# Nanobody design against ribosomal protein uL11B

The target is large ribosomal subunit protein uL11B from Halalkalibacterium halodurans.

Target sequence: MEKVIKQIVTINLEAGKANPAKVGKDLAPTGINLLGFCNQYNEMTKLQLGLVVPAKITIYEDRSFNVKLKTPPAAFLLKKYAGVEKGAAQPGKEVVGSITTQQLRTIAEIKLPDLNTTSIDRAMKIIAGTARNMGINIEDD

Starting nanobody, numbered sequentially rather than by an antibody scheme: QLQLVESGGGLVQAGGSMRLSCAASRNVDDYFYGWHRQAPGKQRELVAKIFAIDTEYADSVKGRFTISRDNTKNTVYLQMNSLKVEDTAVYYCAAQRPGGPYIYWGQGTQVTVSS

Predicted starting complex, target first:
Amino acid sequence: MEKVIKQIVTINLEAGKANPAKVGKDLAPTGINLLGFCNQYNEMTKLQLGLVVPAKITIYEDRSFNVKLKTPPAAFLLKKYAGVEKGAAQPGKEVVGSITTQQLRTIAEIKLPDLNTTSIDRAMKIIAGTARNMGINIEDD
Amino acid sequence: QLQLVESGGGLVQAGGSMRLSCAASRNVDDYFYGWHRQAPGKQRELVAKIFAIDTEYADSVKGRFTISRDNTKNTVYLQMNSLKVEDTAVYYCAAQRPGGPYIYWGQGTQVTVSS
Repeated sequence: MEKVIKQIVTINLEAGKANPAKVGKDLAPTGINLLGFCNQYNEMTKLQLGLVVPAKITIYEDRSFNVKLKTPPAAFLLKKYAGVEKGAAQPGKEVVGSITTQQLRTIAEIKLPDLNTTSIDRAMKIIAGTARNMGINIEDD
Repeated sequence: QLQLVESGGGLVQAGGSMRLSCAASRNVDDYFYGWHRQAPGKQRELVAKIFAIDTEYADSVKGRFTISRDNTKNTVYLQMNSLKVEDTAVYYCAAQRPGGPYIYWGQGTQVTVSS
């Protein structure tokens, strides 16, 4: 038992593109070495450019930290697979894009490690709910 | 454990074409795929990557190389056209689960472009 956890912070970051200016608001109050974190995160995520890859950062009282990556946000994946930049301004009233059921399953499989279920069918329902909230239709393959 | 096997490398004349294949040992449609290369005495560099409908290329190969995938065969391709001597390298296939920390690498295939 070597270190005491001071706090845990989860932030959304673009893979490979962390820098102190982008993380300062969230992490400067924690006292960790911001450049050190950014360099580690960018190295861990260098193949994943173009994704949002959240970092769960465990910060210890001695100002050291541990980084655990999380799966990309469902909303980000849905926009990526649907080929859209923004969700609907008025969900339920407008459709901004669509994905196939196979793409929905693929997104659910990506998200499954971070979801509170082991069932792919339940994961697909969760992702489908997010898609409807964004104005993204699910269509048959 | 995911395994990646490259094929299609060899010797080609400058100006020629070659197609590399990367076969995955199982269906991993949700993974990020890329091709990297390492020339003698240089660092490994990204050549092309594909995820979902998005592709991205290194500036040095734009317009000459095309990455594609066939999900029914669990295979990713790199079509290389207008090859140059400086394209000579070992080409590696890579795959990574989005949000995952581990990158799966193939063993590499040699591409040699002669003048």

All structures and effects described here are predictions from a computational model, and none has been verified by measurement.

## Step 1

What does Ala94Val, at the base of CDR3, do to the starting nanobody?

Prediction: It is predicted to improve binding. Both side chains only graze target Leu47, and binder Phe32, Lys49 and Gln96 lose some packing, so the contacts do not explain the gain. Val94 enters the parent sequence, the best design so far, on which the next step builds.

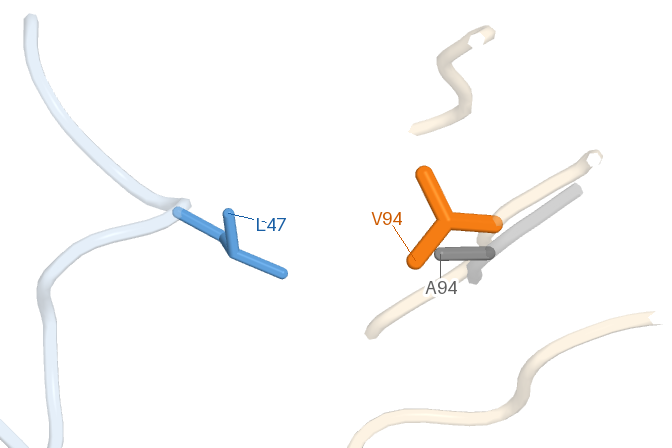
Ala94Val beside target Leu47, with the old side chain gray, the new one orange and the target blue. These views use one predicted model apiece and draw its polar contacts as dashes; some don't hold up in repeat predictions, and the text doesn't count them.

## Step 2

How does Ile53Glu in CDR2 compare with the parent sequence?

Prediction: The edit is predicted to impair binding and is dropped. Ile53 lightly touches target Lys80, Tyr81 and Gly83, whereas the glutamate variant cannot be placed reliably on the target. A nearby lysine apparently does not guarantee that an acid will suit.

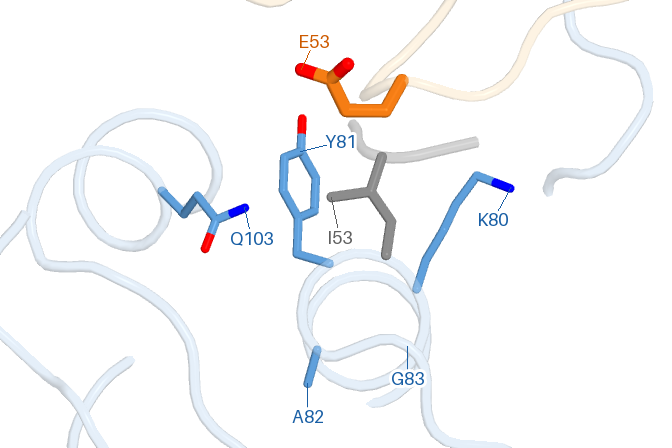
Ile53Glu with target Lys80, Tyr81 and Gly83.

## Step 3

What follows from Phe32Gly/Gly100Phe, in CDR1 and CDR3?

Prediction: Together they are predicted to improve binding. Position 32 gives up its packing against target Leu47. Phe100 keeps the backbone hydrogen bond to target Gln48 and adds packing on target Pro113, while binder Pro101 settles against target Met44 and Leu69. The new nonpolar contacts may outweigh the loss, though neither edit is tested alone. Both are carried forward.

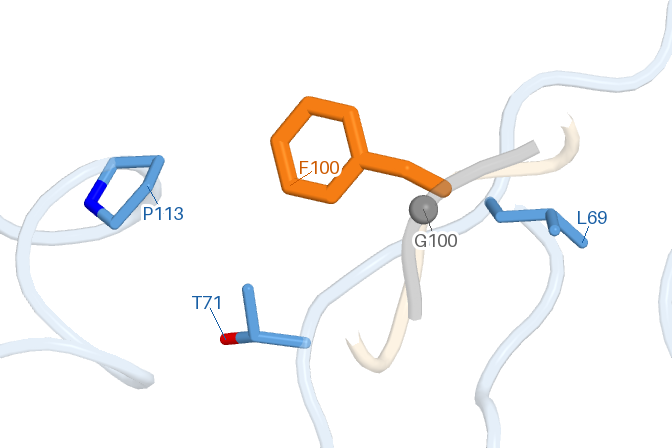
Gly100Phe with target Leu69, Thr71 and Pro113.

## Step 4

What is the effect of Pro98His in CDR3?

Prediction: It is predicted to impair binding severely, so Pro98 stays. The proline nestles against target Leu51, Pro72 and Ile110, and with histidine no dependable pose emerges. A larger, polar ring probably fits this hydrophobic patch poorly, and the loop also loses proline's rigidity.

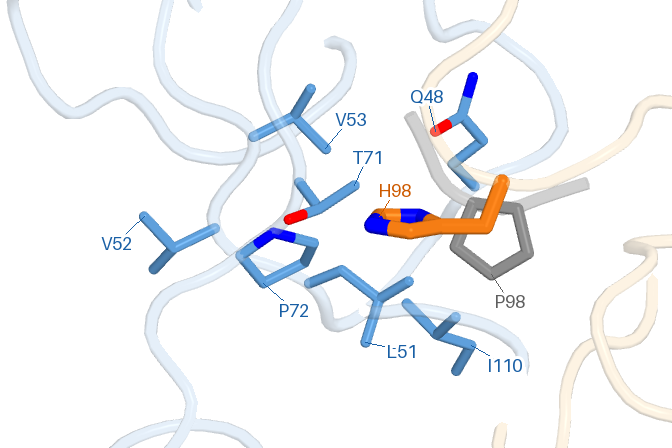
Pro98His amid target residues including Leu51, Pro72 and Ile110.

## Step 5

How does Phe51Trp/Arg97Ile, spanning CDR2 and CDR3, fare?

Prediction: The pair is predicted to impair binding greatly and is discarded. Phe51 lies against target Leu51, Leu77, Lys80, Tyr81 and Ile110, while Arg97 only brushes target Gln48, Glu109 and Pro113. The variant's placement is uncertain. Tryptophan may be too bulky for the site, but the two effects cannot be separated.

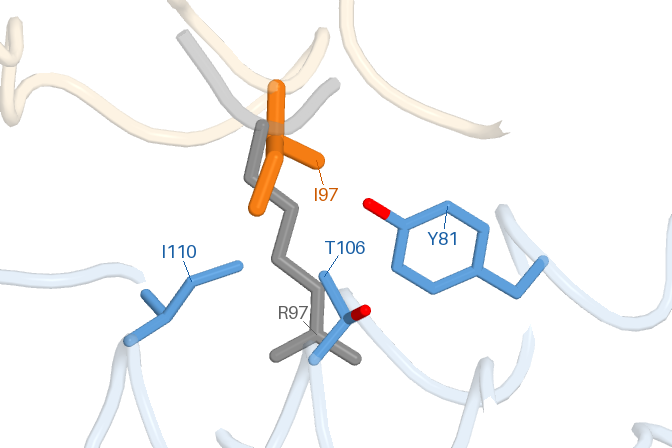
Arg97Ile with target Tyr81, Thr106 and Ile110, the old binder overlaid on the new pose.

## Step 6

What happens with Gly99Tyr in CDR3?

Prediction: Tyrosine is predicted to impair binding sharply, and Gly99 is retained. Glycine's backbone hydrogen-bonds to target Gln48, but the variant yields no trustworthy complex. The loop may need glycine's small size or unusual backbone angles to approach so closely.

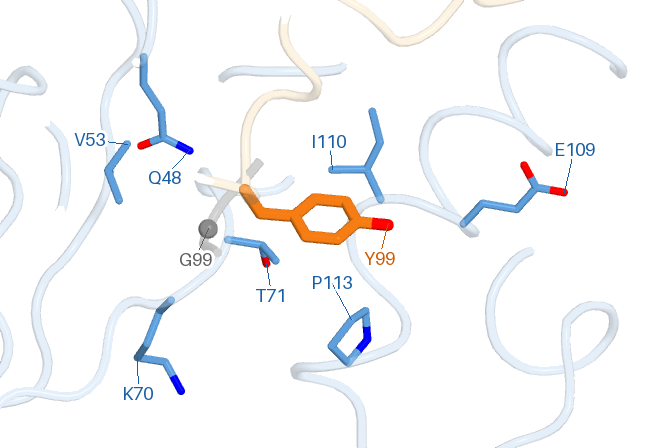
Gly99Tyr with target residues including Gln48, Val53 and Thr71.

## Step 7

How does binding respond to Phe51Ile in CDR2?

Prediction: This edit is predicted to impair binding and is not kept. Isoleucine packs against target Gln48 and Leu51 but loses phenylalanine's contacts with target Leu77, Lys80, Tyr81 and Ile110. Hydrophobicity alone seems insufficient, and the reach and flat shape of the phenyl ring probably matter.

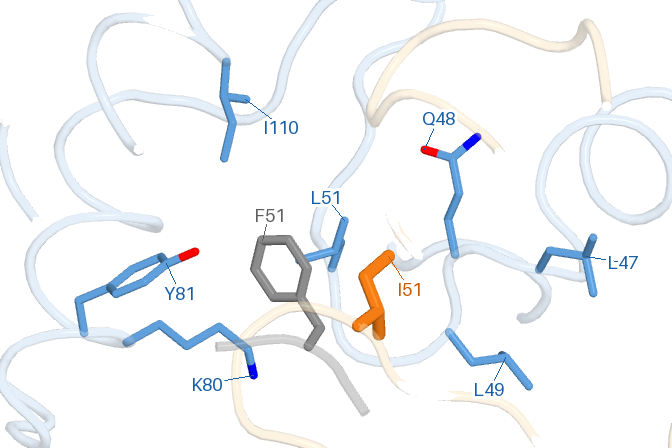
Phe51Ile with target residues including Gln48, Leu51, Lys80, Tyr81 and Ile110.

## Step 8

What does Asp54Ser in CDR2 do?

Prediction: It is predicted, with some doubt, to impair binding. A salt bridge to target Lys80 becomes a hydrogen bond, and binder Pro101 loses its packing on target Met44. Neutral serine may be a weaker partner for the lysine. Asp54 remains.

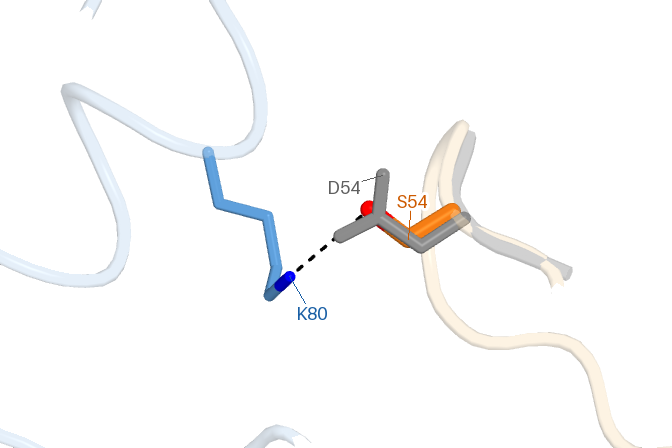
Asp54Ser beside target Lys80.

## Step 9

What about the CDR2 combination Asp54Ser/Glu56Ser?

Prediction: The combination is predicted to impair binding and is set aside. Ser54 again trades the salt bridge with target Lys80 for a hydrogen bond, and binder Phe51 stops packing against that lysine. Position 56 has no stable target contact before or after, so its share in the result is unclear.

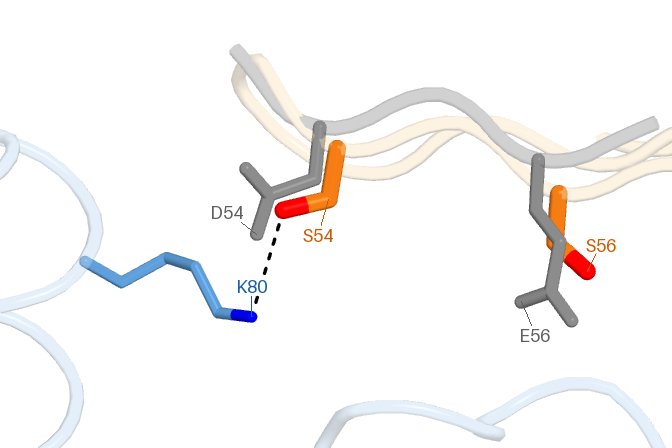
Asp54Ser/Glu56Ser with target Lys80.

## Step 10

Where does Phe100Pro/Pro101Val in CDR3 leave the design?

Prediction: These edits are predicted to impair binding heavily, and neither is adopted. In the parent sequence, Phe100 bonds through its backbone to target Gln48 and rests on target Pro113, while Pro101 meets target Met44 and Leu69. The variant has no convincing pose. Moving the proline may reshape the loop, and it removes the backbone NH at position 100.

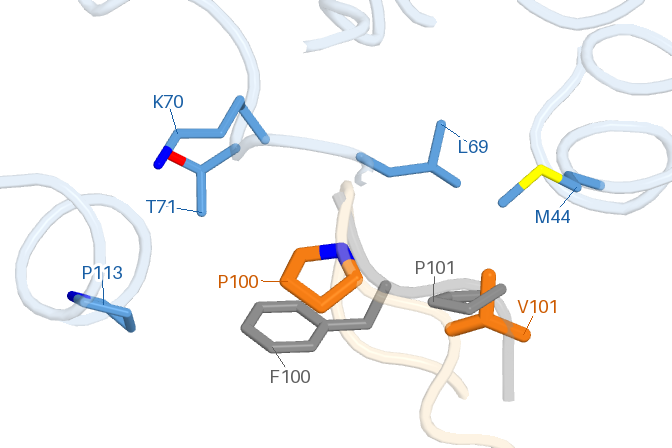
Phe100Pro/Pro101Val with target residues including Met44, Leu69 and Pro113.

## Step 11

What comes of Ala52Val in CDR2?

Prediction: Valine is predicted to improve binding and joins the parent sequence. Alanine contacts target Lys80 and Tyr81, whereas valine packs only against Tyr81. Its branched side chain may cover the aromatic ring more fully, although the contacts alone do not establish this.

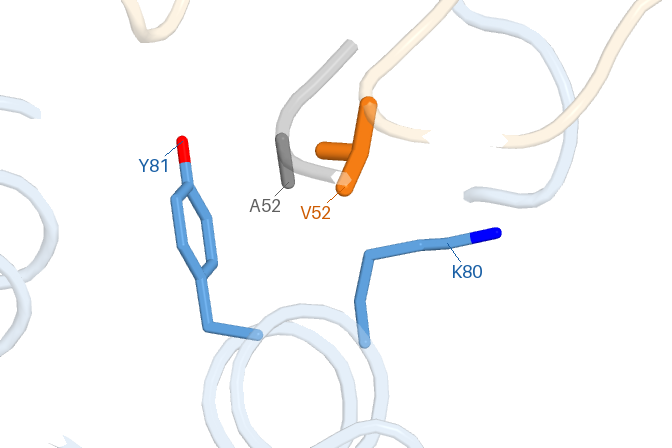
Ala52Val beside target Lys80 and Tyr81.

## Step 12

How does Ile103Phe, late in CDR3, compare?

Prediction: Binding is predicted to stay about the same. Isoleucine packs against target Lys46, and phenylalanine also reaches target Leu47. Elsewhere, binder Arg26 gains a salt bridge to target Glu109, and binder Asp29 engages target Tyr81. The extra contacts bring no clear advantage, so Ile103 stays.

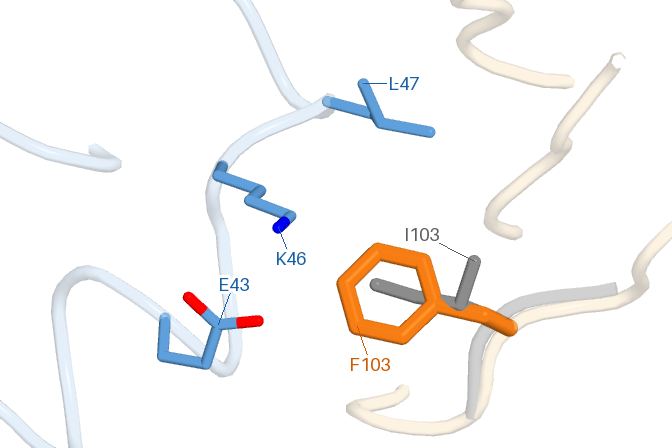
Ile103Phe with target Glu43, Lys46 and Leu47.

## Step 13

What is expected of Asp30Ala in CDR1?

Prediction: The edit is predicted to impair binding strongly and is rejected. Alanine keeps aspartate's packing on target Ile110 and adds target Glu109. However, binder Asp29 now sits near the like-charged Glu109, and the binder's framework residues His36 and Leu46 lose hold of target Lys46 and Leu47. The cost may come from a shift across the interface.

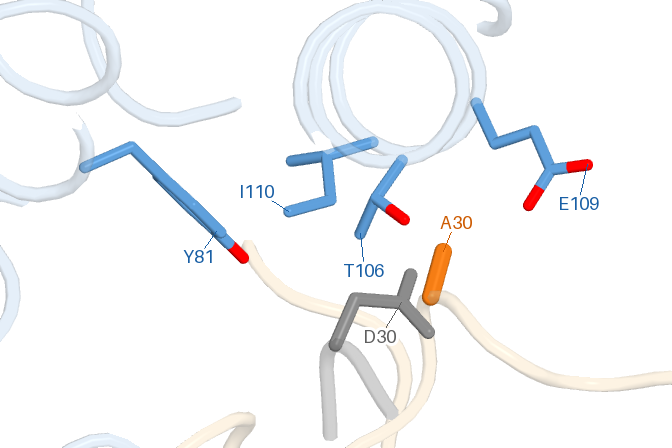
Asp30Ala with target Tyr81, Thr106, Glu109 and Ile110.

## Step 14

What results from Gly32Ala/Phe100Pro, in CDR1 and CDR3?

Prediction: This pairing is predicted to impair binding severely, leaving the parent sequence unchanged. Gly32 only skims target Leu47, while Phe100 engages target Gln48 and Pro113. The variant cannot be positioned with confidence. Phe100Pro also appears in step 10, which makes it a suspect, but it is never tested alone.

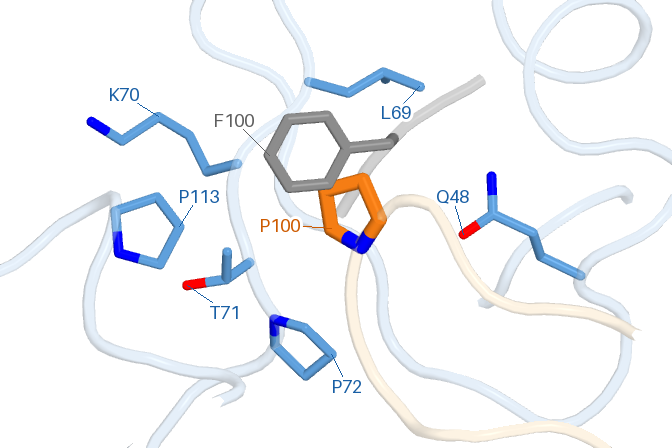
Phe100Pro with target residues including Gln48, Leu69 and Pro113.

## Step 15

How does the design respond to Thr55Phe in CDR2?

Prediction: Phenylalanine is predicted to impair binding greatly, so Thr55 is kept. Threonine grazes target Leu49, whereas the ring finds no lasting partner. Binder His36 and Lys49 lose their hydrogen bonds to target Lys46, binder Leu46 leaves target Leu47, and binder Asp29 nears target Glu109. Bulk here may change how the nanobody sits.

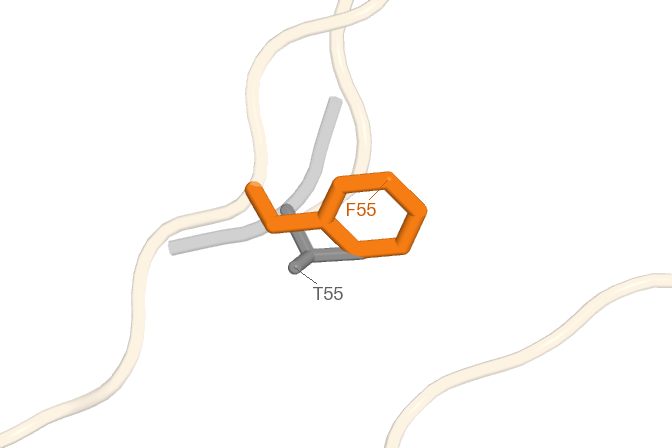
Thr55Phe with the old binder overlaid on the new pose and no target residue near enough to draw.

## Step 16

What does Arg97Gln in CDR3 do?

Prediction: Little change in binding is predicted. Arginine makes only glancing contact with target Gln48, Glu109 and Pro113, and glutamine with Gln48 alone. Binder Glu56 gains a salt bridge to target Lys17. The positive charge at position 97 seems dispensable, but the parent sequence keeps Arg97.

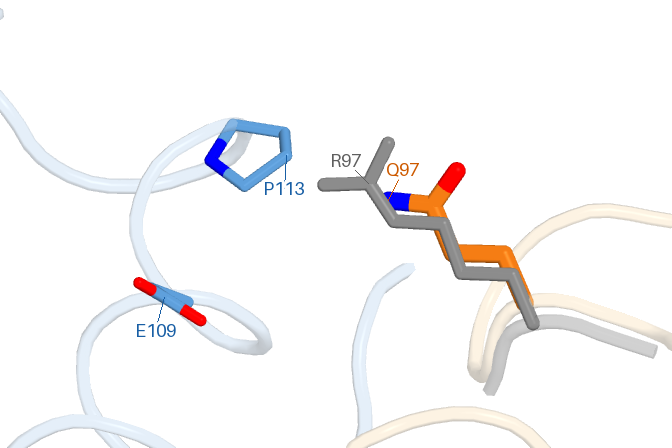
Arg97Gln with target Glu109 and Pro113.

## Step 17

How does Thr55Tyr/Gln96Thr, in CDR2 and CDR3, fare?

Prediction: The two are predicted to impair binding by a wide margin and are dropped. Gln96 hydrogen-bonds to the backbone of target Met44 and Leu47 and packs against Leu47 and Gln48, which the shorter threonine scarcely reaches. Tyr55 loses threonine's light touch on target Leu49, and the framework contacts with target Lys46 and Leu47 disappear. Given step 15, either edit could be responsible.

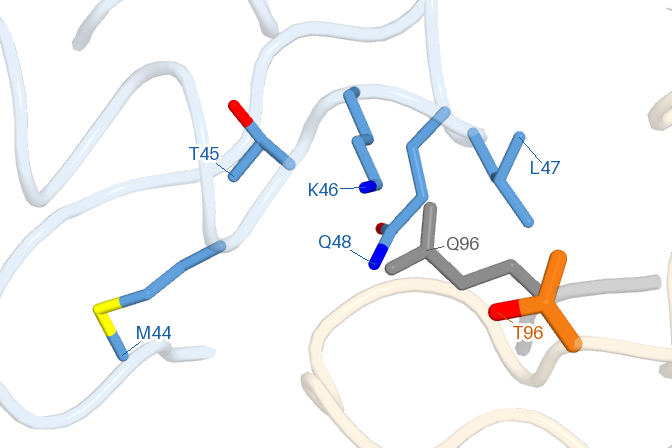
Gln96Thr beside the target stretch from Met44 to Gln48.

## Step 18

What is the effect of Asp54Ser/Val94Ala, in CDR2 and CDR3?

Prediction: The pair is predicted to leave binding roughly unchanged and is not adopted. Position 54 still packs on target Leu49, but its salt bridge to target Lys80 becomes a hydrogen bond. Val94 by now packs against target Leu47, which alanine hardly touches, and the framework contacts with target Lys46 and Leu47 are lost. Neither these losses nor steps 1 and 8 explain the neutral result, so the effects may depend on the surrounding sequence.

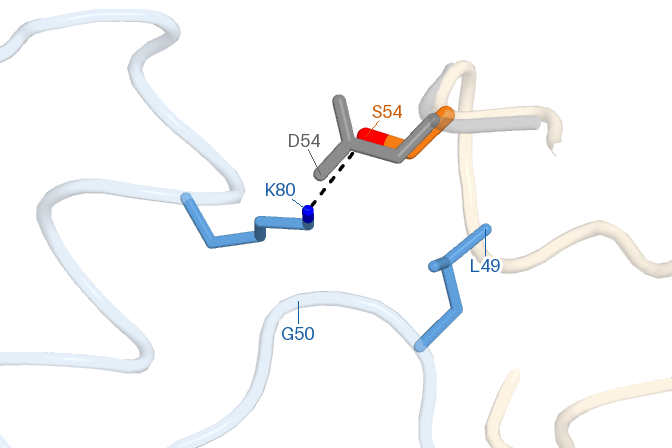
Asp54Ser with target Leu49, Gly50 and Lys80.

## Step 19

What happens with Ala95Met in CDR3?

Prediction: Methionine is predicted to impair binding and is not retained. Both residues make only marginal contact with target Leu47, and binder Arg97 gains a hydrogen bond to the backbone of target Glu109. These contacts do not account for the decline.

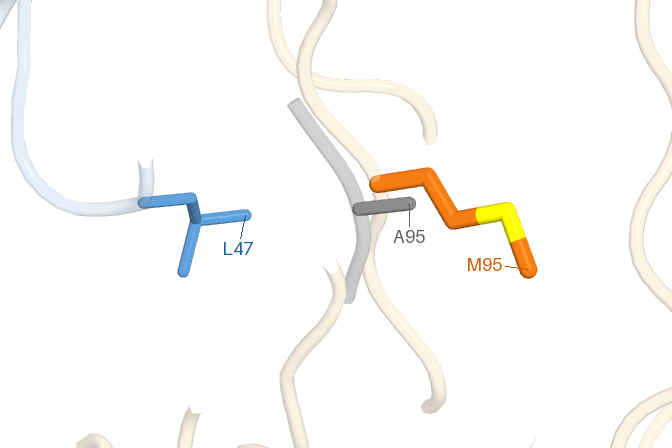
Ala95Met beside target Leu47.

## The final design

The best design is the parent sequence from step 11. It carries Phe32Gly/Ala52Val/Ala94Val/Gly100Phe, has a confidently modelled interface and is predicted to bind far better than the starting nanobody.

Final sequence: QLQLVESGGGLVQAGGSMRLSCAASRNVDDYGYGWHRQAPGKQRELVAKIFVIDTEYADSVKGRFTISRDNTKNTVYLQMNSLKVEDTAVYYCVAQRPGFPYIYWGQGTQVTVSS

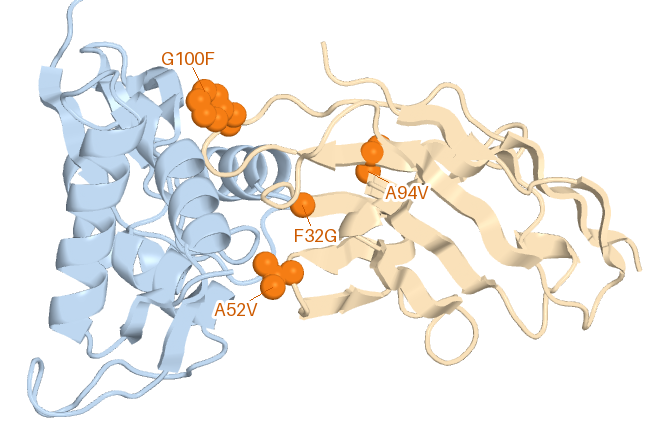
The whole final complex, with the target pale blue, the binder pale orange and side chains that differ from the start as orange spheres.

## What this target wants from a binder

The predictions favor a CDR3 that fits closely around target Leu47 and Gln48 and the neighboring nonpolar surface. Val94 packs on Leu47, the long polar Gln96 reaches the target backbone, and Gly99 and Phe100 bond to Gln48 through their own backbones. Compact Pro98 sits against target Leu51, Pro72 and Ile110, aromatic Phe100 covers target Pro113, and Pro101 meets target Met44 and Leu69.

In CDR2, they favor phenylalanine at 51 against target Leu49, Leu51 and Lys80, valine at 52 against target Tyr81 and, less certainly, an acid at 54 facing target Lys80. Binder His36, Leu46 and Lys49 support the hold on the target loop from Lys46 to Leu49. In CDR1, aspartate is preferred to alanine at 30, beside target Ile110.

The predictions argue against histidine at binder position 98, large rings at 55 or 99, isoleucine at 51, glutamate at 53, methionine at 95 and probably proline at 100. Positions 97 and 103 appear more tolerant, accepting glutamine and phenylalanine respectively. Added contacts alone are an unreliable guide to better predicted binding.